Shaping a nanobody against a LAGLIDADG homing endonuclease domain

The surface this binder covers is mostly helical, with hydrophobic side chains set among glutamines and charged residues. It belongs to a bacterial protein containing a LAGLIDADG homing endonuclease domain, and the binder is a 112-residue nanobody (VHH). All structures and binding outcomes here are computed, not measured.

Target sequence: MAIIRNAETIEAAKTLLRSYYERNGCIRFRQDQPEKGRLGGVELRFIVGNMNERREVSNALKVLSIPHGRVYRKQPTRRQWVVPLYTRVNIVRLLQLVQPENHENLLQRIQEIIKRKSKSESKLLDQN

Starting nanobody: EVQLVESGGGLVQAGGSLRLSCVASGITISTSWMAWYRQPPGNERDWVATIFEDMTFYADSVKGRFTVSRDNAKNTLYLQMNSLEPEDTATYYCWDLTNNIWGQGTLVTVSS

In silico complex, binder last:
């Protein structure tokens, strides 16, 4: 079986992922919990409603060489699953390759979280 | 004063090469996520390449032809562009993603 041309396969993957993200994807920015010693994080989510959608998103990410986290149910009583990206590296790669609407603003927000974590780490060291 | 200044753009024939430079002042870029974007005439800006530490990433349209690098001693980001095509015609911008600073851009025109 012949492998599909990289440009066509890559472009189809970008188009499919852009469509899924713009449908109901999101980036979750977790709040800081400094009283628990926890700084906030980031998670990019593709929300899928059936096995075909799950497979399409997972395969498209594989075509782009972007690993994703373990797929999980959004709620126990609903047939919705999340295909997540957890690392900042993979989220940045996705946003830059796929370029959904306003991706530059999303990237700026992620970098503000990075800067805030760095400042908080410095403050913790200064307490000593 | 914090700024990024691109240079090295110009007119080049298809198949030719250019090296773009982005000199940073007022900030250190060695630990930043640095990126090149380009804006073709009449179009939105498109991502070209990113460098962070030893990691580099490229848009598929430039993979194998463009190389992003940096010289930390000179606080300078580079984009080596080989085998240029007319579709590479654009204003090229560097972006310090970590500090959210954009350069003013340098125009690259590739003639057929």
């Amino acid at each position: 079986m012949a492998i599909i041309r990289n440009a066509e396969t890559i472009e189809a993957a970008k188009t499919l992922l852009r469509s899924y993200y713009e449908r109901n994807g999101c980036i979750r920015f977790r709040q800081d919990q400094p009283e628990k010693g926890r700084l906030g994080g980031v998670e990019l989510r593709f929300i899928v409603g059936n096995m075909n959608e799950r497979r399409e998103v997972s395969n498209a990410l594989k075509v782009l060489s972007i690993p994703h986290g373990r797929v999980y149910r959004k709620q126990p009583t609903r047939r919705q699953w999340v295909v997540p990206l957890y690392t900042r590296v993979n989220i940045v790669r996705l946003l830059q390759l796929v370029q959904p609407e306003n991706h530059e603003n999303l990237l700026q927000r992620i970098q503000e979280i990075i800067k805030r974590k760095s400042k908080s780490e410095s403050k913790l060291l200064d307490q000593n | 004063e914090v700024q990024l200044v691109e240079s090295g753009g110009g007119l080049v024939q298809a198949g030719g090469s250019l090296r773009l430079s982005c000199v940073a002042s007022g900030i250190t870029i060695s630990t930043s996520w640095m990126a090149w974007y380009r804006q073709p005439p009449g179009n939105e800006r498109d991502w070209v390449a990113t460098i962070f530490e030893d990691m580099t990433f490229y848009a598929d349209s430039v993979k194998g032809r463009f190389t992003v690098s940096r010289d930390n001693a000179k606080n300078t980001l580079y984009l080596q562009m080989n085998s240029l095509e007319p579709e590479d015609t654009a204003t090229y911008y560097c972006w310090d993603l970590t500090n959210n600073i954009w350069g003013q851009g340098t125009l690259v025109t590739v003639s057929s």

Numbering runs sequentially along each chain, without an antibody scheme. Every swap is in the binder, and each mutant is compared with the parent sequence, the best design so far.

1. Can you tell me whether predicted binding gets worse or better with A35Q/M55K/T98D/N100D? Much worse, most likely. In the parent sequence, binder M55 in CDR2 rests on target V89, and N100 in CDR3 hydrogen-bonds to target Q108. Binder A35 only grazes target Q96, as T98 does target Q111 and K115. The mutant has no reliable pose. Three new charges may be hard to accommodate, but no single swap can be blamed.

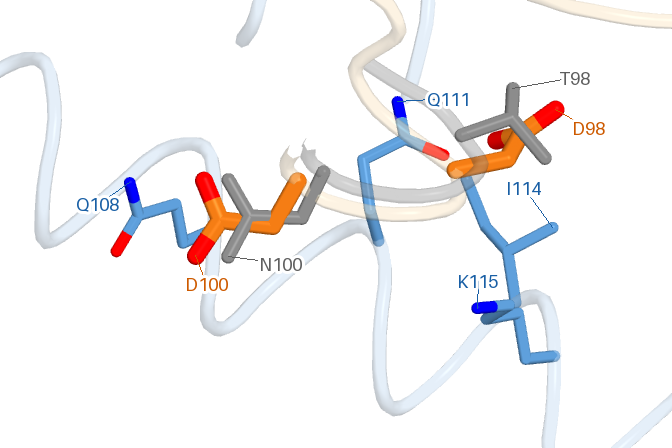
T98D and N100D are laid onto the earlier pose near target Q108, Q111, I114 and K115, with old side chains gray, new ones orange and target residues blue. Here and below, any dashes link polar atoms that lie close in one sampled model; the discussion ignores those that don't recur across predictions.

2. If you tried F57E, what outcome for binding would you anticipate? A steep predicted decline. The binder's F57 ring, in CDR2, lies against target R93. Glutamate could in principle pair with that arginine, yet no dependable pose emerges, suggesting that nonpolar contact matters more here than opposite charge.

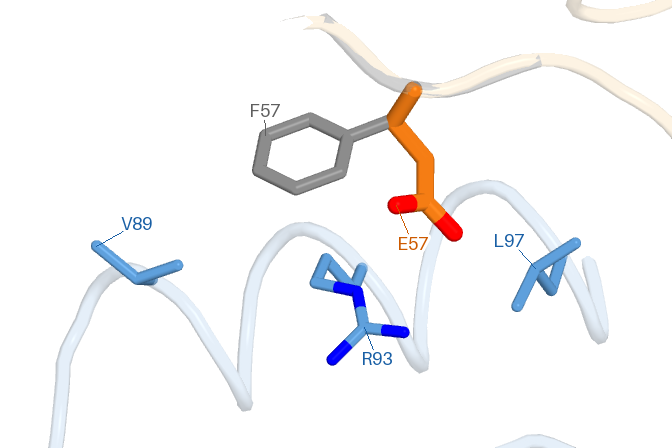
F57E is overlaid on the earlier pose beside target V89, R93 and L97.

3. Does F57K leave the binder's affinity intact? No, predicted affinity drops sharply. Lysine replaces the ring on target R93 with a like charge, and the model cannot settle on a placement. Since both signs of charge fare badly, losing the hydrophobic side chain is a plausible common cause.

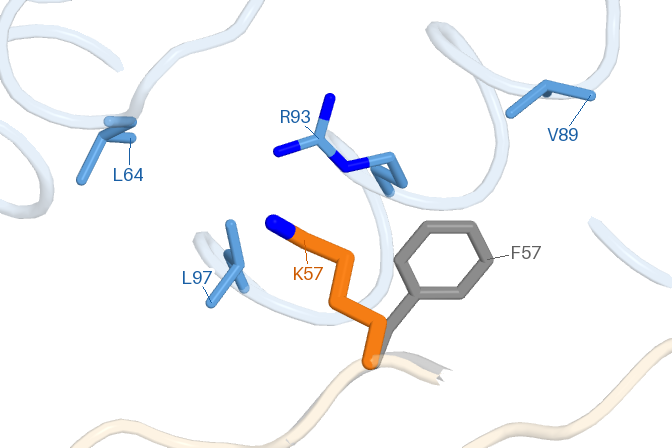
F57K is shown on the earlier pose with target L64, V89, R93 and L97.

4. Does binding get worse or better with N99Y? Far worse, the model predicts. Binder N99 in CDR3 only brushes target K115, and with tyrosine the pose becomes uncertain. So light a contact does not explain the loss; the ring may disturb the loop.

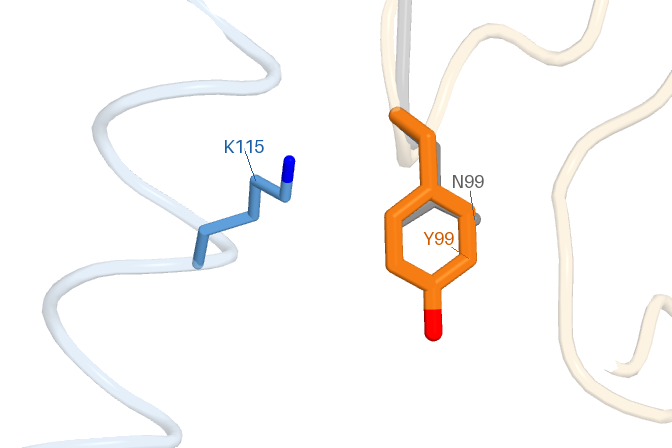
N99Y is laid onto the earlier pose near target K115.

5. What would you anticipate from D54G? A decline in predicted binding. Binder D54 in CDR2 makes no lasting contact with the target, yet the glycine mutant lacks a trustworthy pose. Any effect is presumably indirect, perhaps through a more flexible loop.

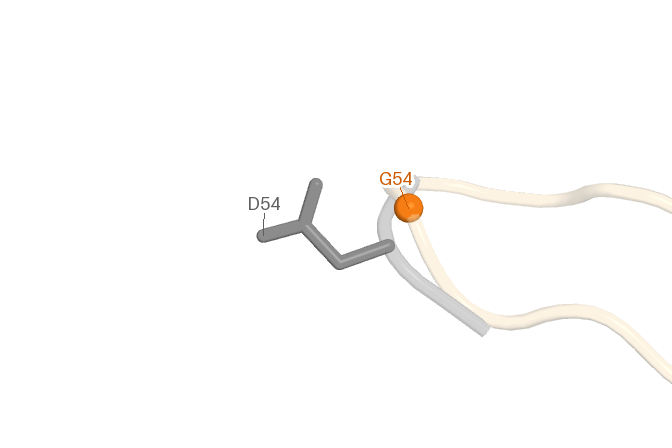
D54G is shown with no target residue close enough to draw.

6. Does F57L leave affinity intact? Better than intact: predicted affinity rises greatly. Where phenylalanine lay on target R93, leucine only skims V89, V92, R93 and Q96, and the binder shifts. Binder W33 trades target V89 for L107, binder E44 forms a salt bridge with target R18, and binder R45 gains a backbone hydrogen bond with target Q99. Binder Y37 loses target H103 and E104. The benefit probably comes from this repositioning, allowed by a smaller but still hydrophobic side chain. F57L joins the parent sequence.

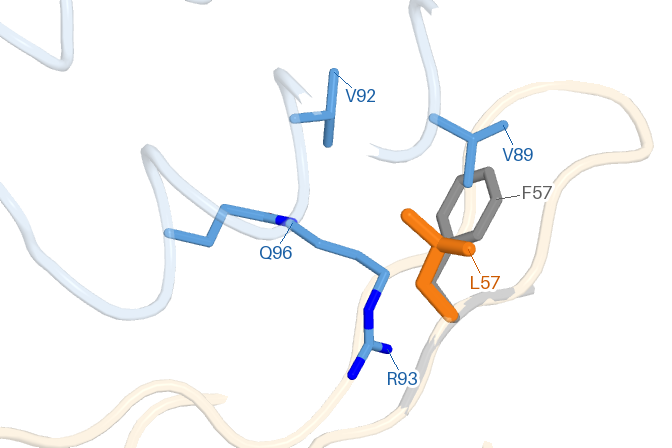
F57L is shown with the old binder laid onto the new pose, near target V89, V92, R93 and Q96.

7. Can you tell me which way binding goes with Y58F? Toward worse, most likely. Binder residue 58 in CDR2 keeps its backbone hydrogen bond to target R93. Elsewhere, binder M55 gains target V89, but binder W33 and F52 lose target L107 and Q111, respectively. The local contacts do not reveal why the missing hydroxyl matters.

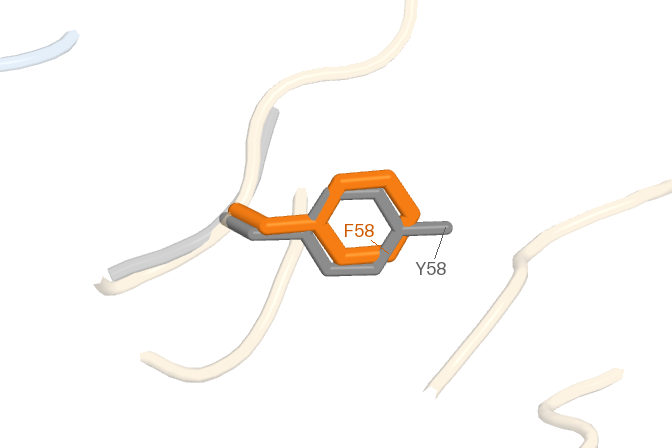
Y58F is shown with no target residue near enough to appear.

8. If you tried T98V, what would you expect? A large decline in modelled binding. In the current pose, binder T98 sits against target Q111 and hydrogen-bonds to it. Valine has nearly the same shape but no hydroxyl, and it yields no convincing pose, which points to the hydrogen bond as important.

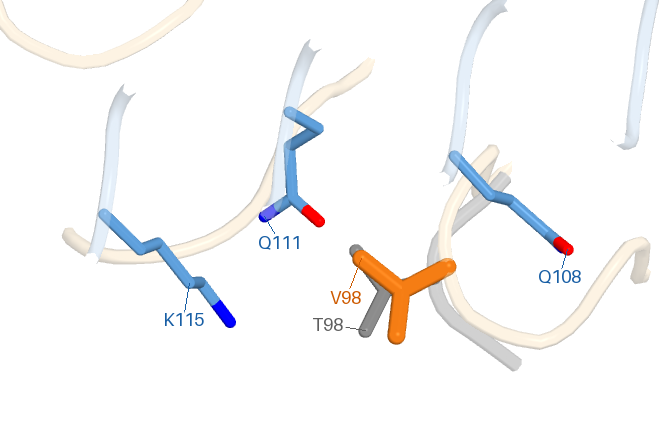
T98V is shown among target Q108, Q111 and K115.

9. Is affinity preserved with T98L? No, it is predicted to fall steeply. Leucine likewise cannot make the binder's side-chain hydrogen bond to target Q111, and the placement is again unreliable. Extra nonpolar bulk seems no substitute for a polar partner.

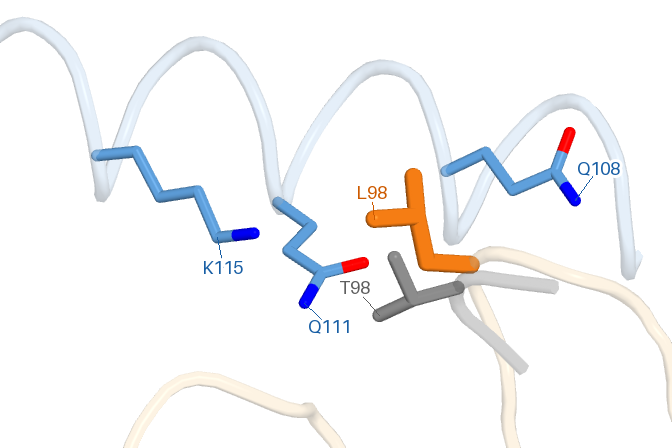
T98L is drawn with target Q108, Q111 and K115.

10. Is binding worse or better with L97W? Much worse, according to the prediction. Binder L97 in CDR3 nestles against target L107 and Q108, with a backbone hydrogen bond to the latter. Tryptophan leaves the complex without a clear pose, probably because it is too large for this spot.

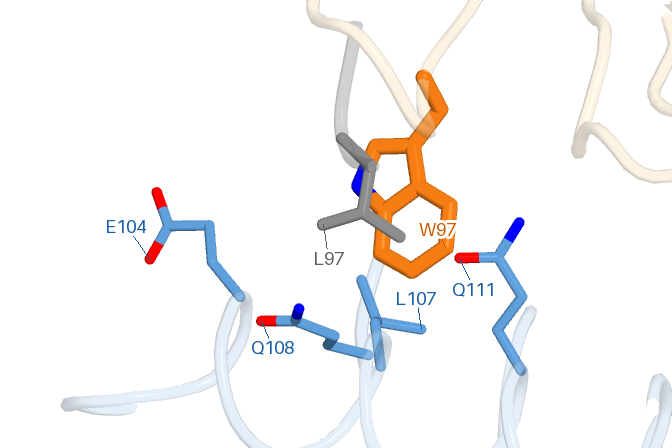
L97W is shown beside target E104, L107, Q108 and Q111.

11. What outcome would you anticipate for T31A/F52H/Y58L/L97F? A severe predicted decline. In the parent sequence, binder F52 in CDR2 covers target Q111, I114 and K115, while T31 in CDR1 just reaches target Q111 and K115. Binder Y58 and L97 have backbone hydrogen bonds to target R93 and Q108, respectively. No credible pose remains, and the four effects cannot be separated.

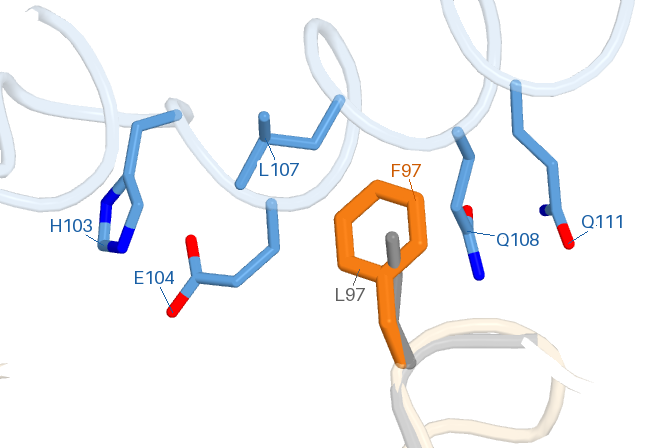
L97F is laid onto the earlier pose near target H103, E104, L107, Q108 and Q111.

12. Does E53R leave affinity intact? No, computed affinity drops a long way. Binder E53 in CDR2 hydrogen-bonds to target S118, and with arginine the model finds no secure placement. Reversing the charge may break that bond and bring repulsion from the lysine-rich stretch around it.

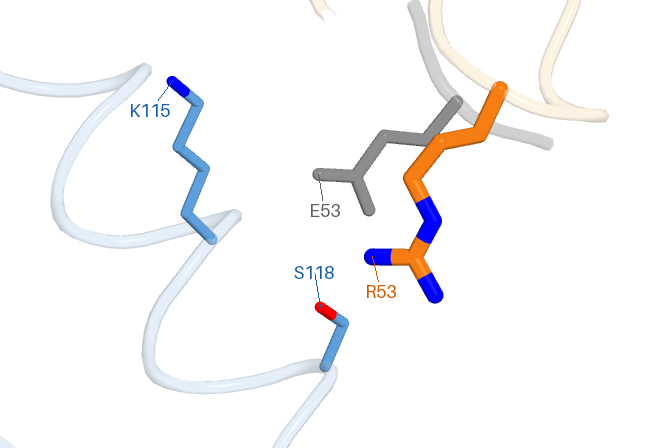
E53R is overlaid on the earlier pose with target K115 and S118.

13. Can you tell me how binding fares with L97F alone? Worse, most likely. The ring keeps target L107 and reaches Q96, but gives up leucine's packing and backbone hydrogen bond with Q108. Binder W47 gains target R93, and binder F52 and M55 gain target V89, while F52 loses target Q111 and I114 and binder W33 loses target L107. As with tryptophan, an aromatic ring seems to fit less well than leucine.

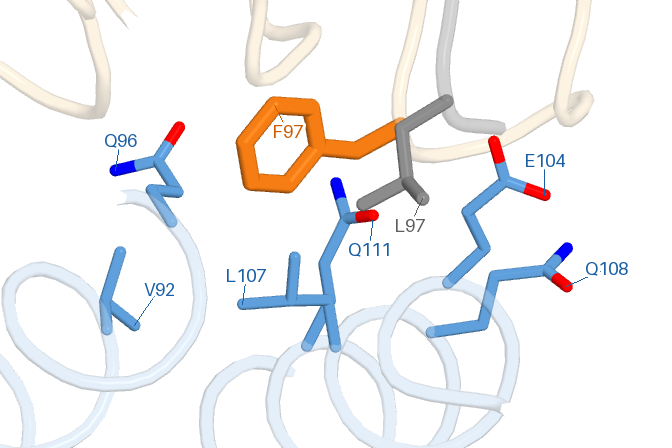
L97F is shown amid target V92, Q96, E104, L107, Q108 and Q111.

14. If you tried T98S, what would you anticipate? An improvement in predicted binding. Serine keeps threonine's hydrogen bond to target Q111 and, though it no longer packs there, adds a backbone hydrogen bond to target Q108. Binder L57 now rests on target V92, and binder L97 on target Q111. Shedding the methyl while keeping the hydroxyl may let CDR3 sit closer. T98S joins F57L in the parent sequence.

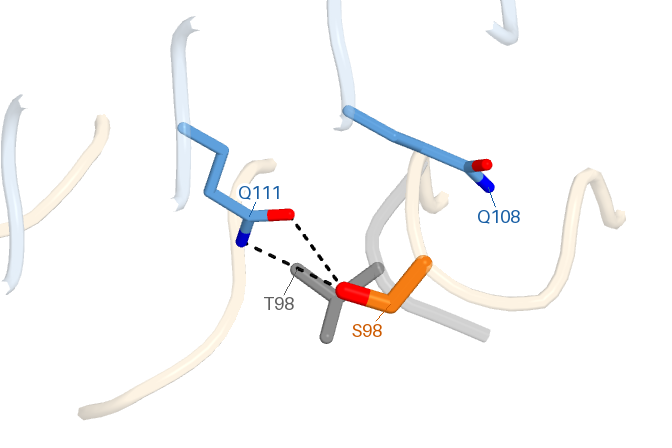
T98S is shown next to target Q108 and Q111.

15. Does affinity hold up with F52Y? No, a large drop is predicted. Of target Q111, I114 and K115, which the binder's phenylalanine covers, tyrosine keeps only I114. Binder W33, D46 and L57 also lose their respective contacts with target L107, K14 and V92, the second a salt bridge. The added hydroxyl may push the ring out of place.

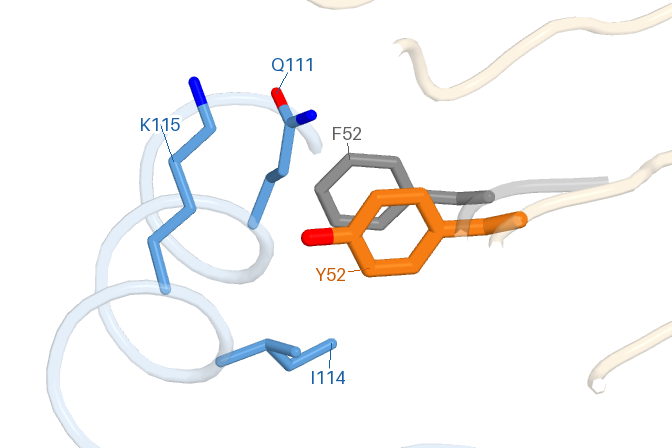
F52Y is drawn with target Q111, I114 and K115.

16. Does binding get worse or better with T50V? Far worse, most likely. Binder T50 in CDR2 hydrogen-bonds to target Q96, and the valine mutant has no dependable pose. As at position 98, matching threonine's shape without its hydroxyl appears insufficient beside a glutamine.

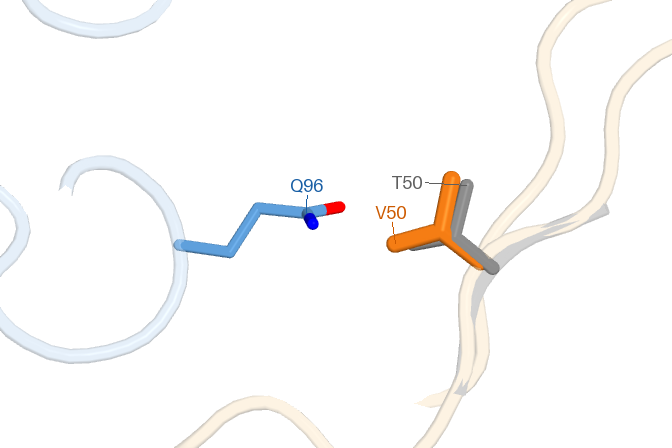
T50V is laid onto the earlier pose beside target Q96.

17. What would you expect from W33N/D54G/M55W/L57F? A predicted improvement. Binder W33 in CDR1 leaned on target V92, L107 and Q111; asparagine keeps only Q111 but hydrogen-bonds to it. Binder W55 reaches target V89, where methionine had no steady contact, and the restored F57 adds target R93 to V92. Binder residue 54 still has no steady partner. As the pose shifts, binder Y37 gains hydrogen bonds to target Q96 and H103, and binder R45 trades its bond with target Q99 for a salt bridge with E104. Binder E44 loses its salt bridge with target R18, but binder D46 escapes the like charge of target E11. No one swap can take the credit, and all four are kept.

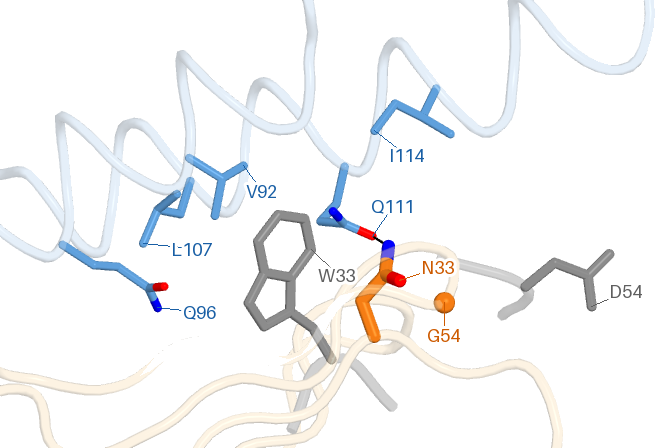
W33N and D54G are shown with target V92, Q96, L107, Q111 and I114.

This last mutant is the best overall, with a confidently modelled interface and far better predicted binding than the start. It carries W33N/D54G/M55W/T98S, with phenylalanine back at position 57.

Final nanobody: EVQLVESGGGLVQAGGSLRLSCVASGITISTSNMAWYRQPPGNERDWVATIFEGWTFYADSVKGRFTVSRDNAKNTLYLQMNSLEPEDTATYYCWDLSNNIWGQGTLVTVSS

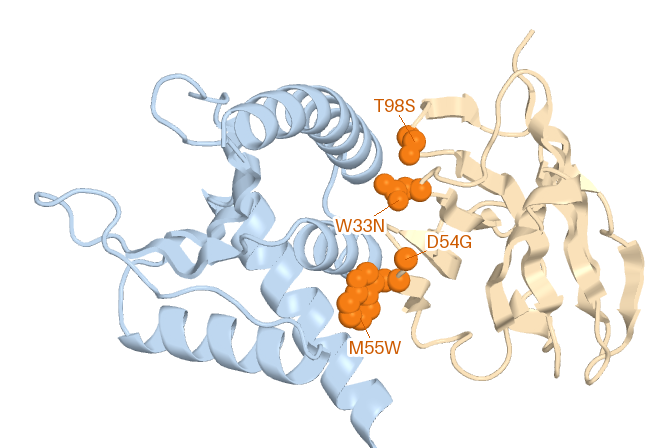
The final complex is shown with the target pale blue, the binder pale orange and side chains that differ from the start as orange spheres.

The predictions favor polar partners for this target's glutamines. Binder Y37, W47 and T50 hydrogen-bond to target Q96, binder N33 and S98 to target Q111, and binder N100 to target Q108. Position 50 appears to need its hydroxyl, and position 98 does best with a small side chain that has one.

They also favor hydrophobic cover around those bonds. Binder F52, W55 and F57 share the patch formed by target R88, V89, V92, R93 and I114. Binder W47 rests on target L97, binder W95 on target E104, L107 and Q108, binder W102 on target E104, and the binder's L97 on target Q111. Salt bridges join binder R45, E53 and D60 to target E104, R88 and K14, respectively.

The binder changes to avoid, on these predictions, are charge at 57, arginine at 53, valine at 50, valine or leucine at 98, aromatic rings at 97, tyrosine at 52 or 99, and phenylalanine at 58. Context matters too: glycine at 54 is disfavored alone, and leucine beats phenylalanine at 57 in the starting design, yet G54 and F57 both belong to the combination with the best predicted binding.